Scientist: A lone tryptophan stands out among the tyrosines of this site on subunit 31 of Mediator, from Saccharomycetales yeasts.

The target reads: MEQPVQEDVLPTRWEVELEFVQSLANLNYLNYLAQNKYLDDLRFMSYLNYLYNYWSLPSNAKFLIYPNCLQILHLLLFSKDDYFKNHIVQREFADTFMNQMVENWQKDKI

The starting minibinder, 90 residues long, reads: SEEEEEEEEEEEIERLAAEKGLSYEEVLDVLLEVLEKGDKGLKKIYKEMADQRIAYIEKSIEAAEDDEERYFYSQALNRANAFLKYFANR

A model of the two together, with the target as the first chain:
């Protein structure tokens, strides 16, 4: 009675983008992407810019459980001299920044 | 003013160009490549993030003040669970 096996329902594009954009809040995941040269791909970076613009609109941002992904995306796209993008490939940088981000988030009450 | 309208047109043009950057299939391929070819650490990170998000959503359902808020988080829970199952089967 294992049959028929239902085909997996693929998530919609909107659902994939929602999950993907929130995964960018995980700096270990960004480190993996950087090490595999996705951040050097102009098409991929253009797409990240689209995601930032789309999910930054309030009507779309309300669906984000982890809205801090937008802050990370902003750093990837707009940091001075591409500093964040060019350094996130370094594991020590990613670990250090993750610790600083958590600490600053806790201190953002200043 | 005409200058504000020109800035809005430039933003729309940039948005349209960004929308043409990667197709749906290319975005899905990026996620599948990372999910299927990522090491055990990356897959663990994905699962931990999904589990944490699910737990937060479940608490939000319990704390919901009205049916509209409860429905919102219930839909979010369904999406998160569906994606995690899709991810776990890959």
């Amino acid at each position: 009675m294992e049959q028929p096996v239902q085909e997996d329902v693929l998530p919609t594009r909107w659902e994939v983008e929602l999950e993907f954009v929130q995964s960018l809040a995980n700096l270990n995941y960004l480190n993996y992407l950087a090490q595999n040269k996705y951040l050097d791909d102009l098409r991929f970076m253009s797409y990240l810019n689209y995601l930032y613009n789309y999910w930054s609109l309030p009507s779309n941002a309300k669906f984000l459980i982890y809205p801090n992904c937008l802050q990370i995306l902003h750093l990837l796209l707009f940091s001075k001299d591409d500093y964040f993008k060019n350094h996130i490939v370094q594991r020590e940088f990613a670990d250090t920044f993750m610790n600083q981000m958590v600490e600053n988030w806790q201190k953002d009450k200043i | 003013s005409e200058e504000e309208e020109e800035e809005e047109e430039e933003e729309e043009i940039e948005r349209l160009a960004a929308e043409k950057g990667l197709s749906y299939e290319e975005v899905l391929d990026v996620l599948l490549e990372v999910l299927e070819k990522g090491d055990k650490g990356l897959k663990k990170i994905y699962k931990e993030m999904a589990d944490q998000r699910i737990a937060y959503i479940e608490k939000s359902i319990e704390a919901a003040e009205d049916d509209e808020e409860r429905y919102f988080y219930s839909q979010a829970l369904n999406r998160a669970n569906a994606f995690l199952k899709y991810f776990a089967n890959r």

Colleague: All structures and outcomes here are computed, not measured.

Scientist: What does Tyr73→Arg do, in the binder's fourth helix?

Colleague: Predicted affinity holds steady. The tyrosine only grazes the target's Ile65, and arginine finds no lasting partner as the pose shifts. We keep the starting design.

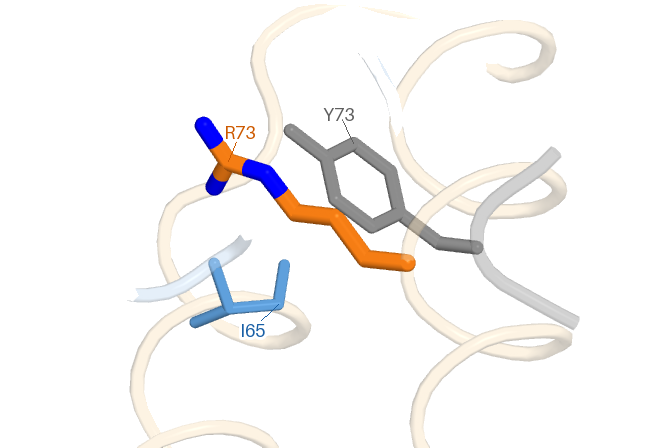
Tyr73→Arg near Ile65, with the old side chain gray, the new one orange and target residues blue. These views use one predicted model apiece and draw its polar contacts as dashes; the text goes by what most predictions agree on, which may be fewer bonds.

Scientist: And Ile57→Thr in helix three, with Arg79→Gln and Phe83→Gly in helix four?

Colleague: Predicted affinity falls, and no reliable pose emerges. Arg79 had rested on the target's Trp14, Glu15 and Leu18, and Phe83 on its Glu19. Shrinking both may remove support, though no change is isolated.

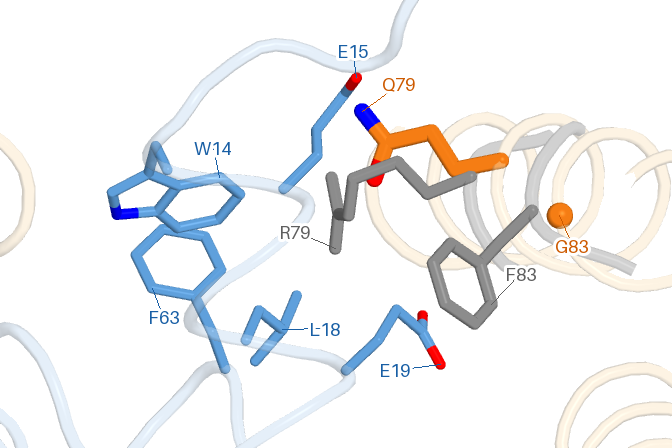
Arg79→Gln and Phe83→Gly, overlaid on the earlier pose near the target's Trp14, Leu18 and Glu19.

Scientist: What about Leu31→Gln and Glu33→Asp in helix two, plus Phe83→Tyr?

Colleague: Predicted affinity barely moves. Gln31 keeps the target's Phe20 but loses Val16, which Tyr83 picks up. The shorter Asp33 gives up a hydrogen bond to the target's Tyr38. None is kept.

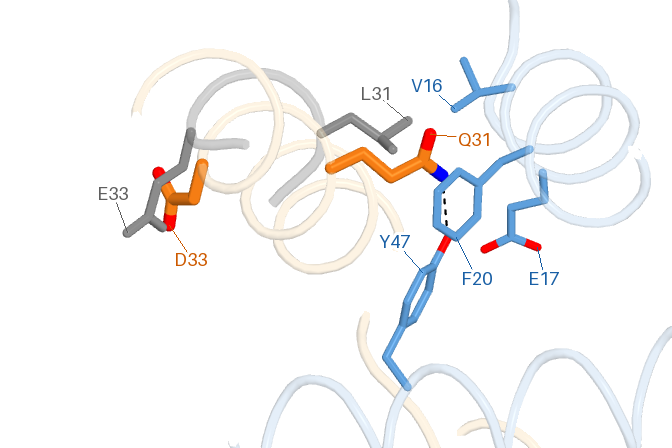
Leu31→Gln and Glu33→Asp, with the target's Val16 and Phe20.

Scientist: Leu42→Gly, in helix three?

Colleague: Predicted affinity rises, and this becomes the working design. Leucine lay against the target's Tyr29 and Tyr32. Glycine hardly reaches Tyr32, but the binder's Ile45 now meets that ring, so removing bulk may let the helix settle.

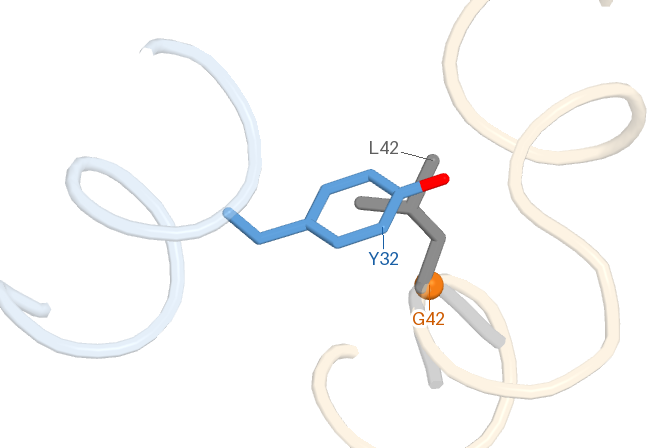
Leu42→Gly beside the target's Tyr32.

Scientist: Then Met49→Ile in helix three, with Arg79→His?

Colleague: There is a steep fall in predicted affinity, with no trustworthy pose. Met49 had touched the target's Ser23, Asn26 and Tyr29, and Arg79 its Leu18. Both replacements are shorter and stiffer, and either could be responsible.

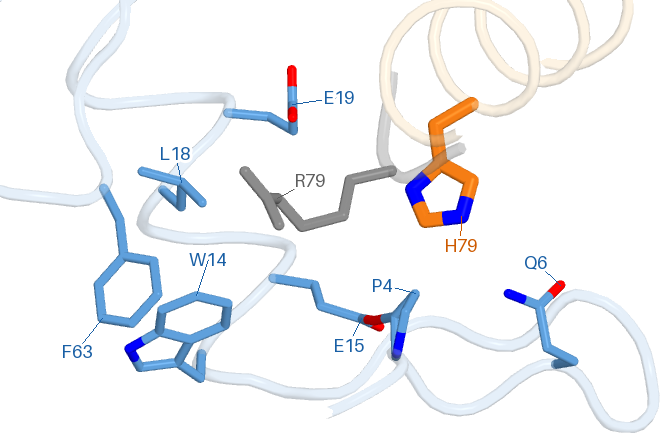
Arg79→His, overlaid on the earlier pose near the target's Trp14, Glu15 and Leu18.

Scientist: How do Leu31→Phe and, in helix four, Phe72→Leu fare?

Colleague: Predicted affinity falls. Phe31 adds the target's Val16 to its contact with Phe20, but Leu72 lets go of the target's Phe63 and Ile65. Losing that hydrophobic packing may outweigh the gain.

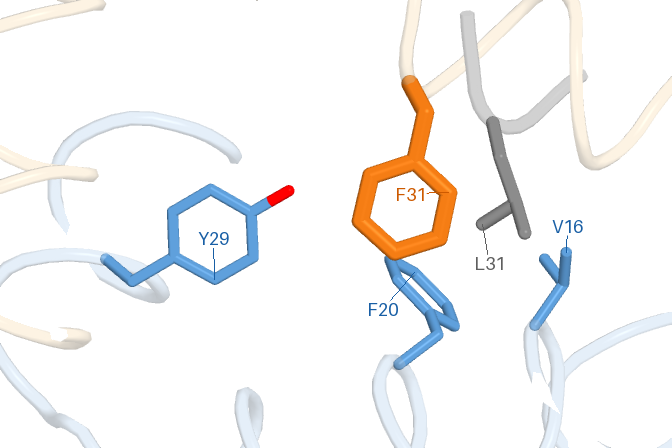
Leu31→Phe near the target's Val16, Phe20 and Tyr29.

Scientist: Take Lys20→Ser, Val27→Ala and Tyr46→Leu, in helices one, two and three.

Colleague: Predicted affinity rises sharply, and all three enter the working design. Lys20 only brushed the target's Ser46, whereas serine hydrogen-bonds to Ser46 and Tyr50 through backbone atoms and nestles against Tyr50. Ala27 retains the target's Tyr47, and Leu46 makes firmer contact with its Tyr29. The pose shifts, perhaps because smaller side chains allow a closer fit.

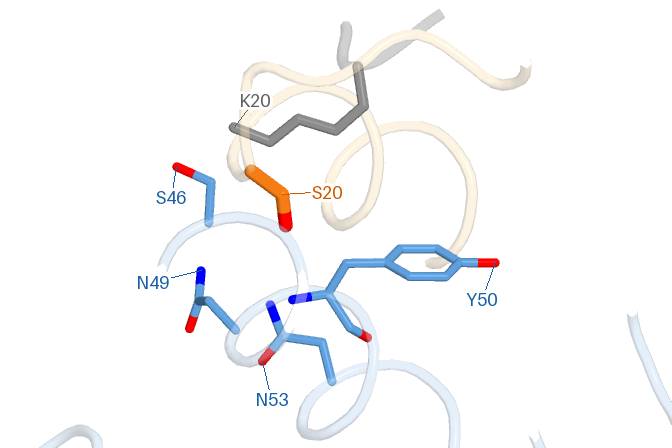
Lys20→Ser among the target's Ser46, Asn49, Tyr50 and Asn53.

Scientist: What of Asp39→Tyr, in the loop after helix two?

Colleague: Predicted affinity falls a long way. Both residues lie against the target's Tyr32, but aspartate's backbone hydrogen bond there disappears, as does the bond from the binder's Ser20 to Tyr50. The bulky ring may disturb how the whole binder sits.

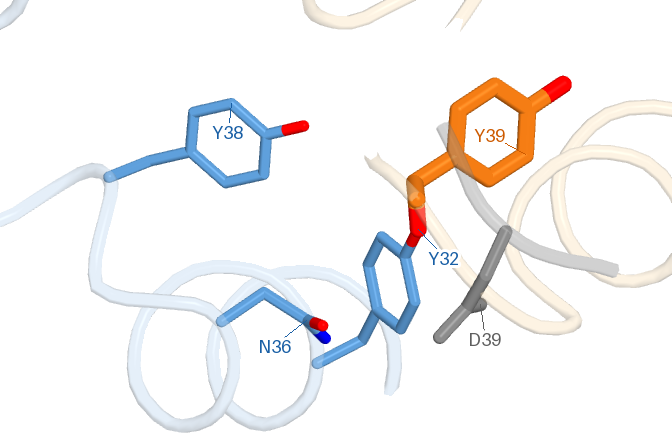
Asp39→Tyr near the target's Tyr32, Asn36 and Tyr38.

Scientist: Met49→Ala, together with Ala82→Gly in helix four?

Colleague: The pair raises predicted affinity and is carried forward. Ala49 keeps the target's Asn26 but releases Ser23, which now hydrogen-bonds to the binder's Arg53. Trimming methionine may make room for that. Position 82 just skims the target's Pro11 either way.

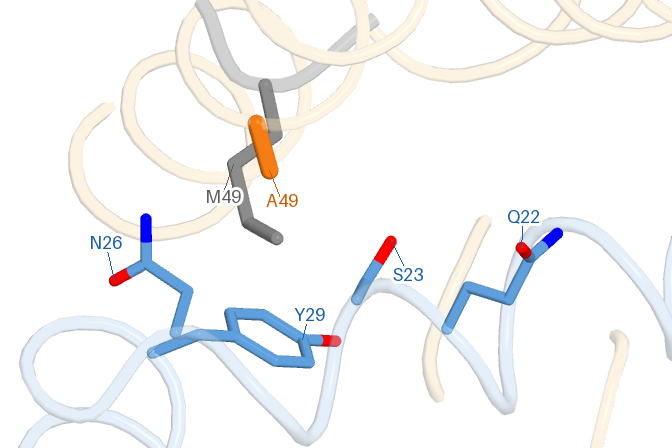
Met49→Ala near the target's Gln22, Ser23 and Asn26.

Scientist: And Val30→Ile in helix two, with Arg53→Ile in helix three?

Colleague: Predicted affinity falls. Ile30 covers the same target residues as valine: Arg43, Phe44 and Tyr47. Ile53 keeps the target's Gln22 but loses Tyr66, the salt bridge to Glu19 and the hydrogen bond to Ser23. This pair alone cannot show which change matters.

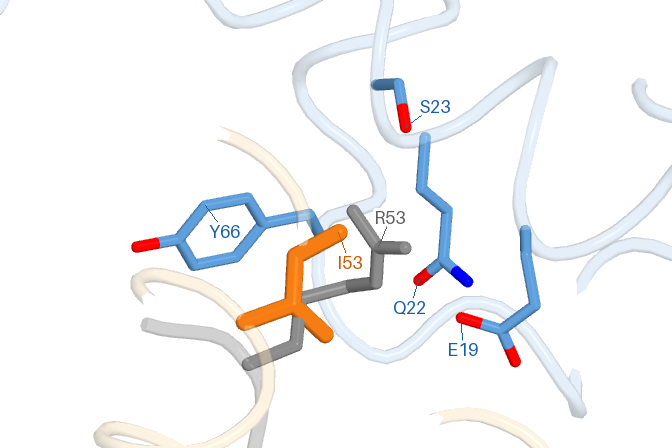
Arg53→Ile near the target's Glu19, Gln22, Ser23 and Tyr66.

Scientist: What happens with Val30→Leu, Tyr73→Val and Phe83→Val?

Colleague: A large fall in predicted affinity. Leu30 retains only the target's Phe44, Val73 loses its Ile65, and Val83 trades its Val16 for Glu15. The pose shifts, and thinner hydrophobic packing is a plausible cause.

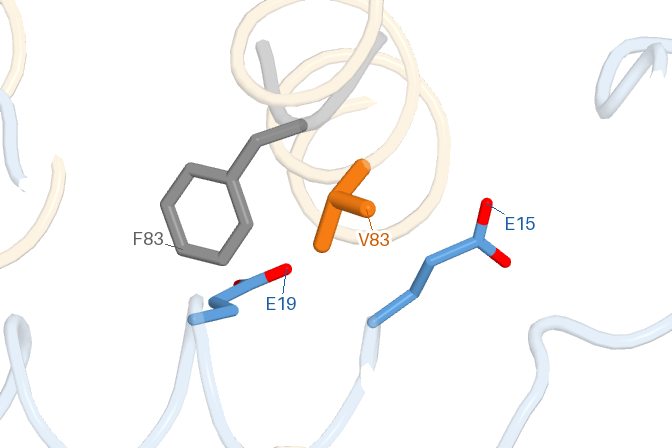
Phe83→Val beside the target's Glu15 and Glu19.

Scientist: How about Glu9→Asn and Ile13→Met in helix one, with Val30→Ile?

Colleague: Predicted affinity rises, so the working design takes all three. Asn9 reaches the target's Trp14, where glutamate had no steady partner. Isoleucine at 13 met only the target's Tyr54, while the longer, flexible methionine adds Arg13 and Trp14. Ile30 keeps valine's partners, so covering the tryptophan seems the likelier source.

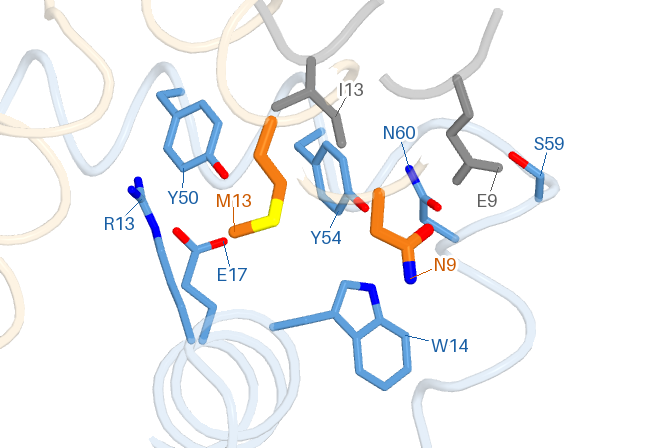
Glu9→Asn and Ile13→Met around the target's Arg13, Trp14 and Tyr54.

Scientist: Ser20→Gln and Ala27→Ser, with Phe87→Leu in helix four?

Colleague: Predicted affinity stays level, and none is adopted. Gln20 still hydrogen-bonds to the target's Asn49, though no longer to Tyr50, and Ser27 bonds to its Arg13. Leu87 loses the target's Pro11 and Val16. Gains and losses may cancel.

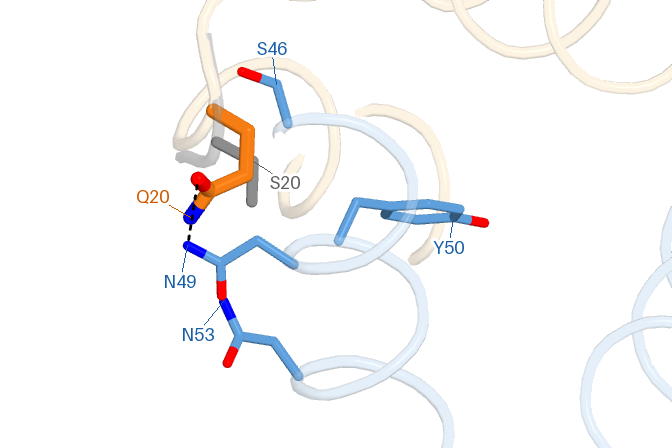
Ser20→Gln among the target's Ser46, Asn49 and Tyr50.

Scientist: What about Leu22→Gln in the first loop, Gln52→Lys in helix three and Arg79→Lys?

Colleague: Predicted affinity falls heavily. Gln22 keeps the target's Ser46 and Tyr47 and adds hydrogen bonds, Lys52 stays marginal, and Lys79 adds the target's Trp14. Those contacts don't explain the drop, though burying a polar group can be costly, and helix one loses bonds to the target's Asn49 and Asn60.

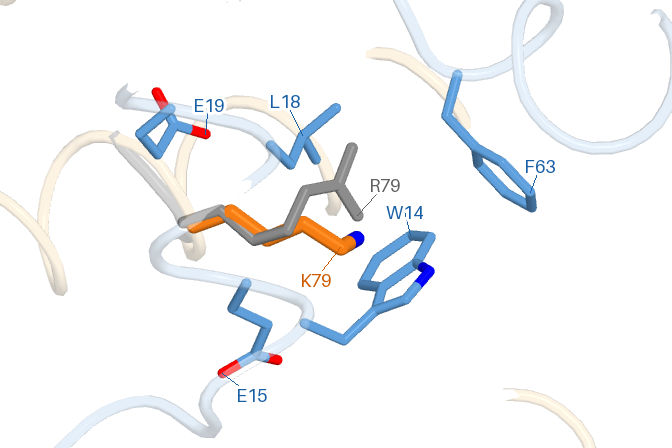
Arg79→Lys near the target's Trp14, Glu15 and Leu18.

Scientist: And Asn9→Gln, Leu46→Arg and Ile57→Asn?

Colleague: This round lowers predicted affinity. Gln9 stays on the target's Trp14, and Arg46 adds a hydrogen bond to its Tyr29, but Asn57 nearly loses the target's Ile65. Polar groups may suit those last two spots less than hydrocarbon does.

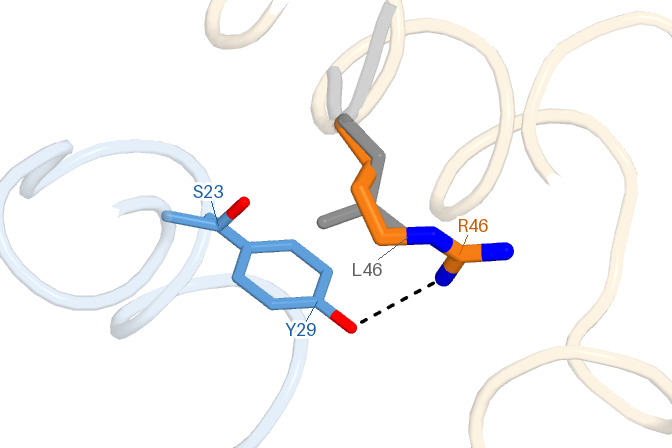
Leu46→Arg near the target's Ser23 and Tyr29.

Scientist: What does Arg53→Ile do alone?

Colleague: Predicted affinity is essentially unchanged. The bonds to the target's Glu19 and Ser23 go, but isoleucine holds its Gln22 and Tyr66, and the binder's Gln52 bonds to Asn26. The salt bridge looks dispensable in this design, though arginine stays.

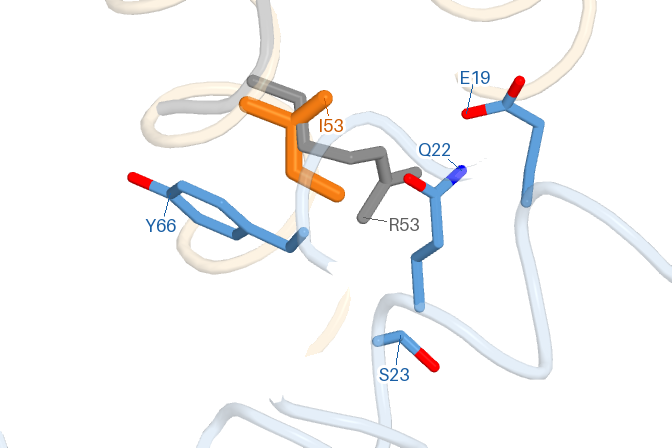
Arg53→Ile with the target's Glu19, Gln22, Ser23 and Tyr66.

Scientist: Ile45→Leu, in helix three?

Colleague: It makes no real difference to predicted affinity. Leucine keeps the target's Asn28 and Tyr29 and adds Tyr32, so either isomer seems to fit. Isoleucine remains.

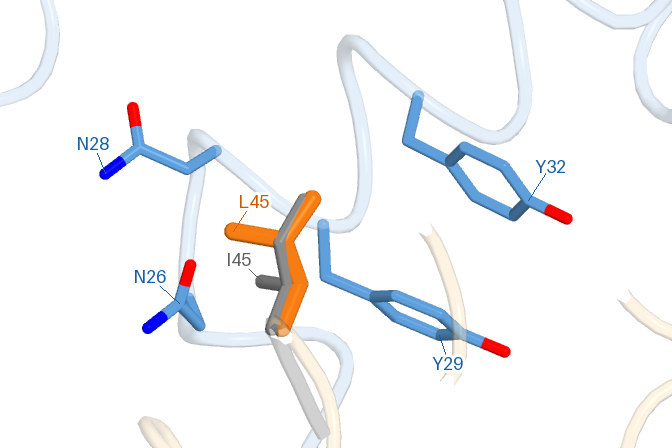
Ile45→Leu near the target's Asn28, Tyr29 and Tyr32.

Scientist: And Ile45→Leu with Tyr56→His, further along that helix?

Colleague: Again predicted affinity holds, and neither is kept. Leu45 behaves as before, and histidine's smaller ring rests on the target's Ile65 and Tyr66, just as tyrosine's does.

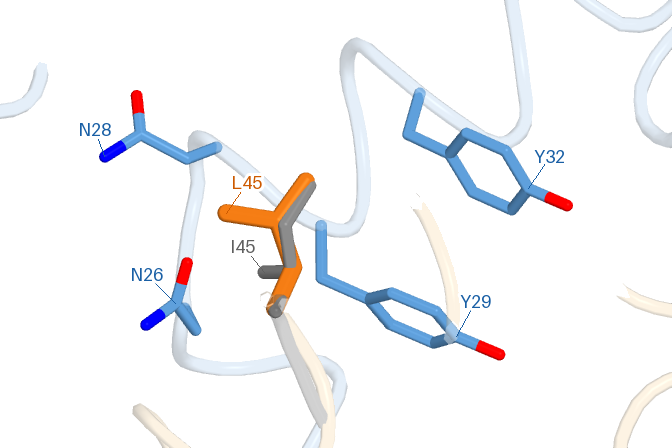
Ile45→Leu beside the target's Asn26, Asn28, Tyr29 and Tyr32.

Scientist: What about Glu4→Pro, early in helix one?

Colleague: Predicted affinity stays about the same. Proline meets the target's Phe63, where glutamate had no stable contact, but brings no evident benefit and is left out.

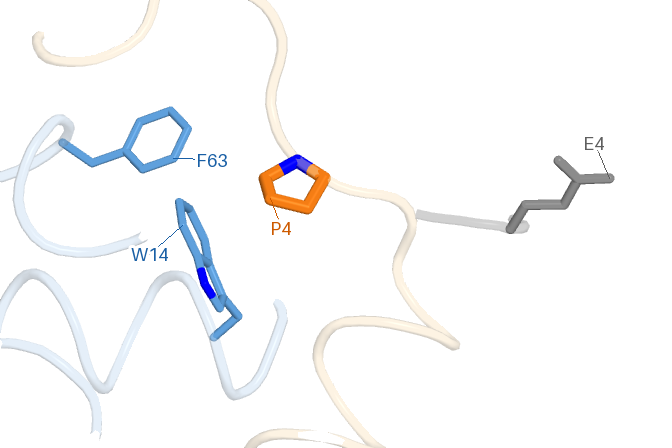
Glu4→Pro near the target's Trp14 and Phe63.

Scientist: Which design comes out best?

Colleague: The working design from round twelve, with a confidently modelled interface and predicted affinity far above the start. It carries Glu9→Asn, Ile13→Met, Lys20→Ser, Val27→Ala, Val30→Ile, Leu42→Gly, Tyr46→Leu, Met49→Ala and Ala82→Gly.

Its sequence is: SEEEEEEENEEEMERLAAESGLSYEEALDILLEVLEKGDKGGKKILKEAADQRIAYIEKSIEAAEDDEERYFYSQALNRANGFLKYFANR

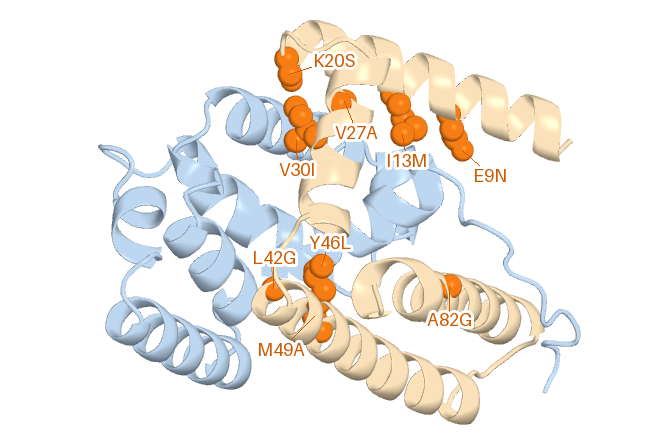
The final complex, with the target pale blue, the binder pale orange and side chains that differ from the start as orange spheres.

Scientist: So what does this target want from a binder?

Colleague: The predictions favor close hydrophobic packing on its aromatic surface. That means binder Met13 and Asn9 at the target's Trp14, Ile30 on Phe44 and Tyr47, Leu31 on Phe20, Leu46 on Tyr29, and Ile57 and Phe72 around Ile65. They favor small residues at binder positions 27, 42 and 49, a hydrogen-bonding one at 20, and a ring at 56, while 53 accepts arginine or isoleucine.

The clearest thing to avoid is tyrosine in place of the binder's Asp39. Replacing Arg79, shrinking Phe72 or Phe83, or making Leu22, Leu46 or Ile57 polar also accompanies lower predicted affinity, though always alongside other changes.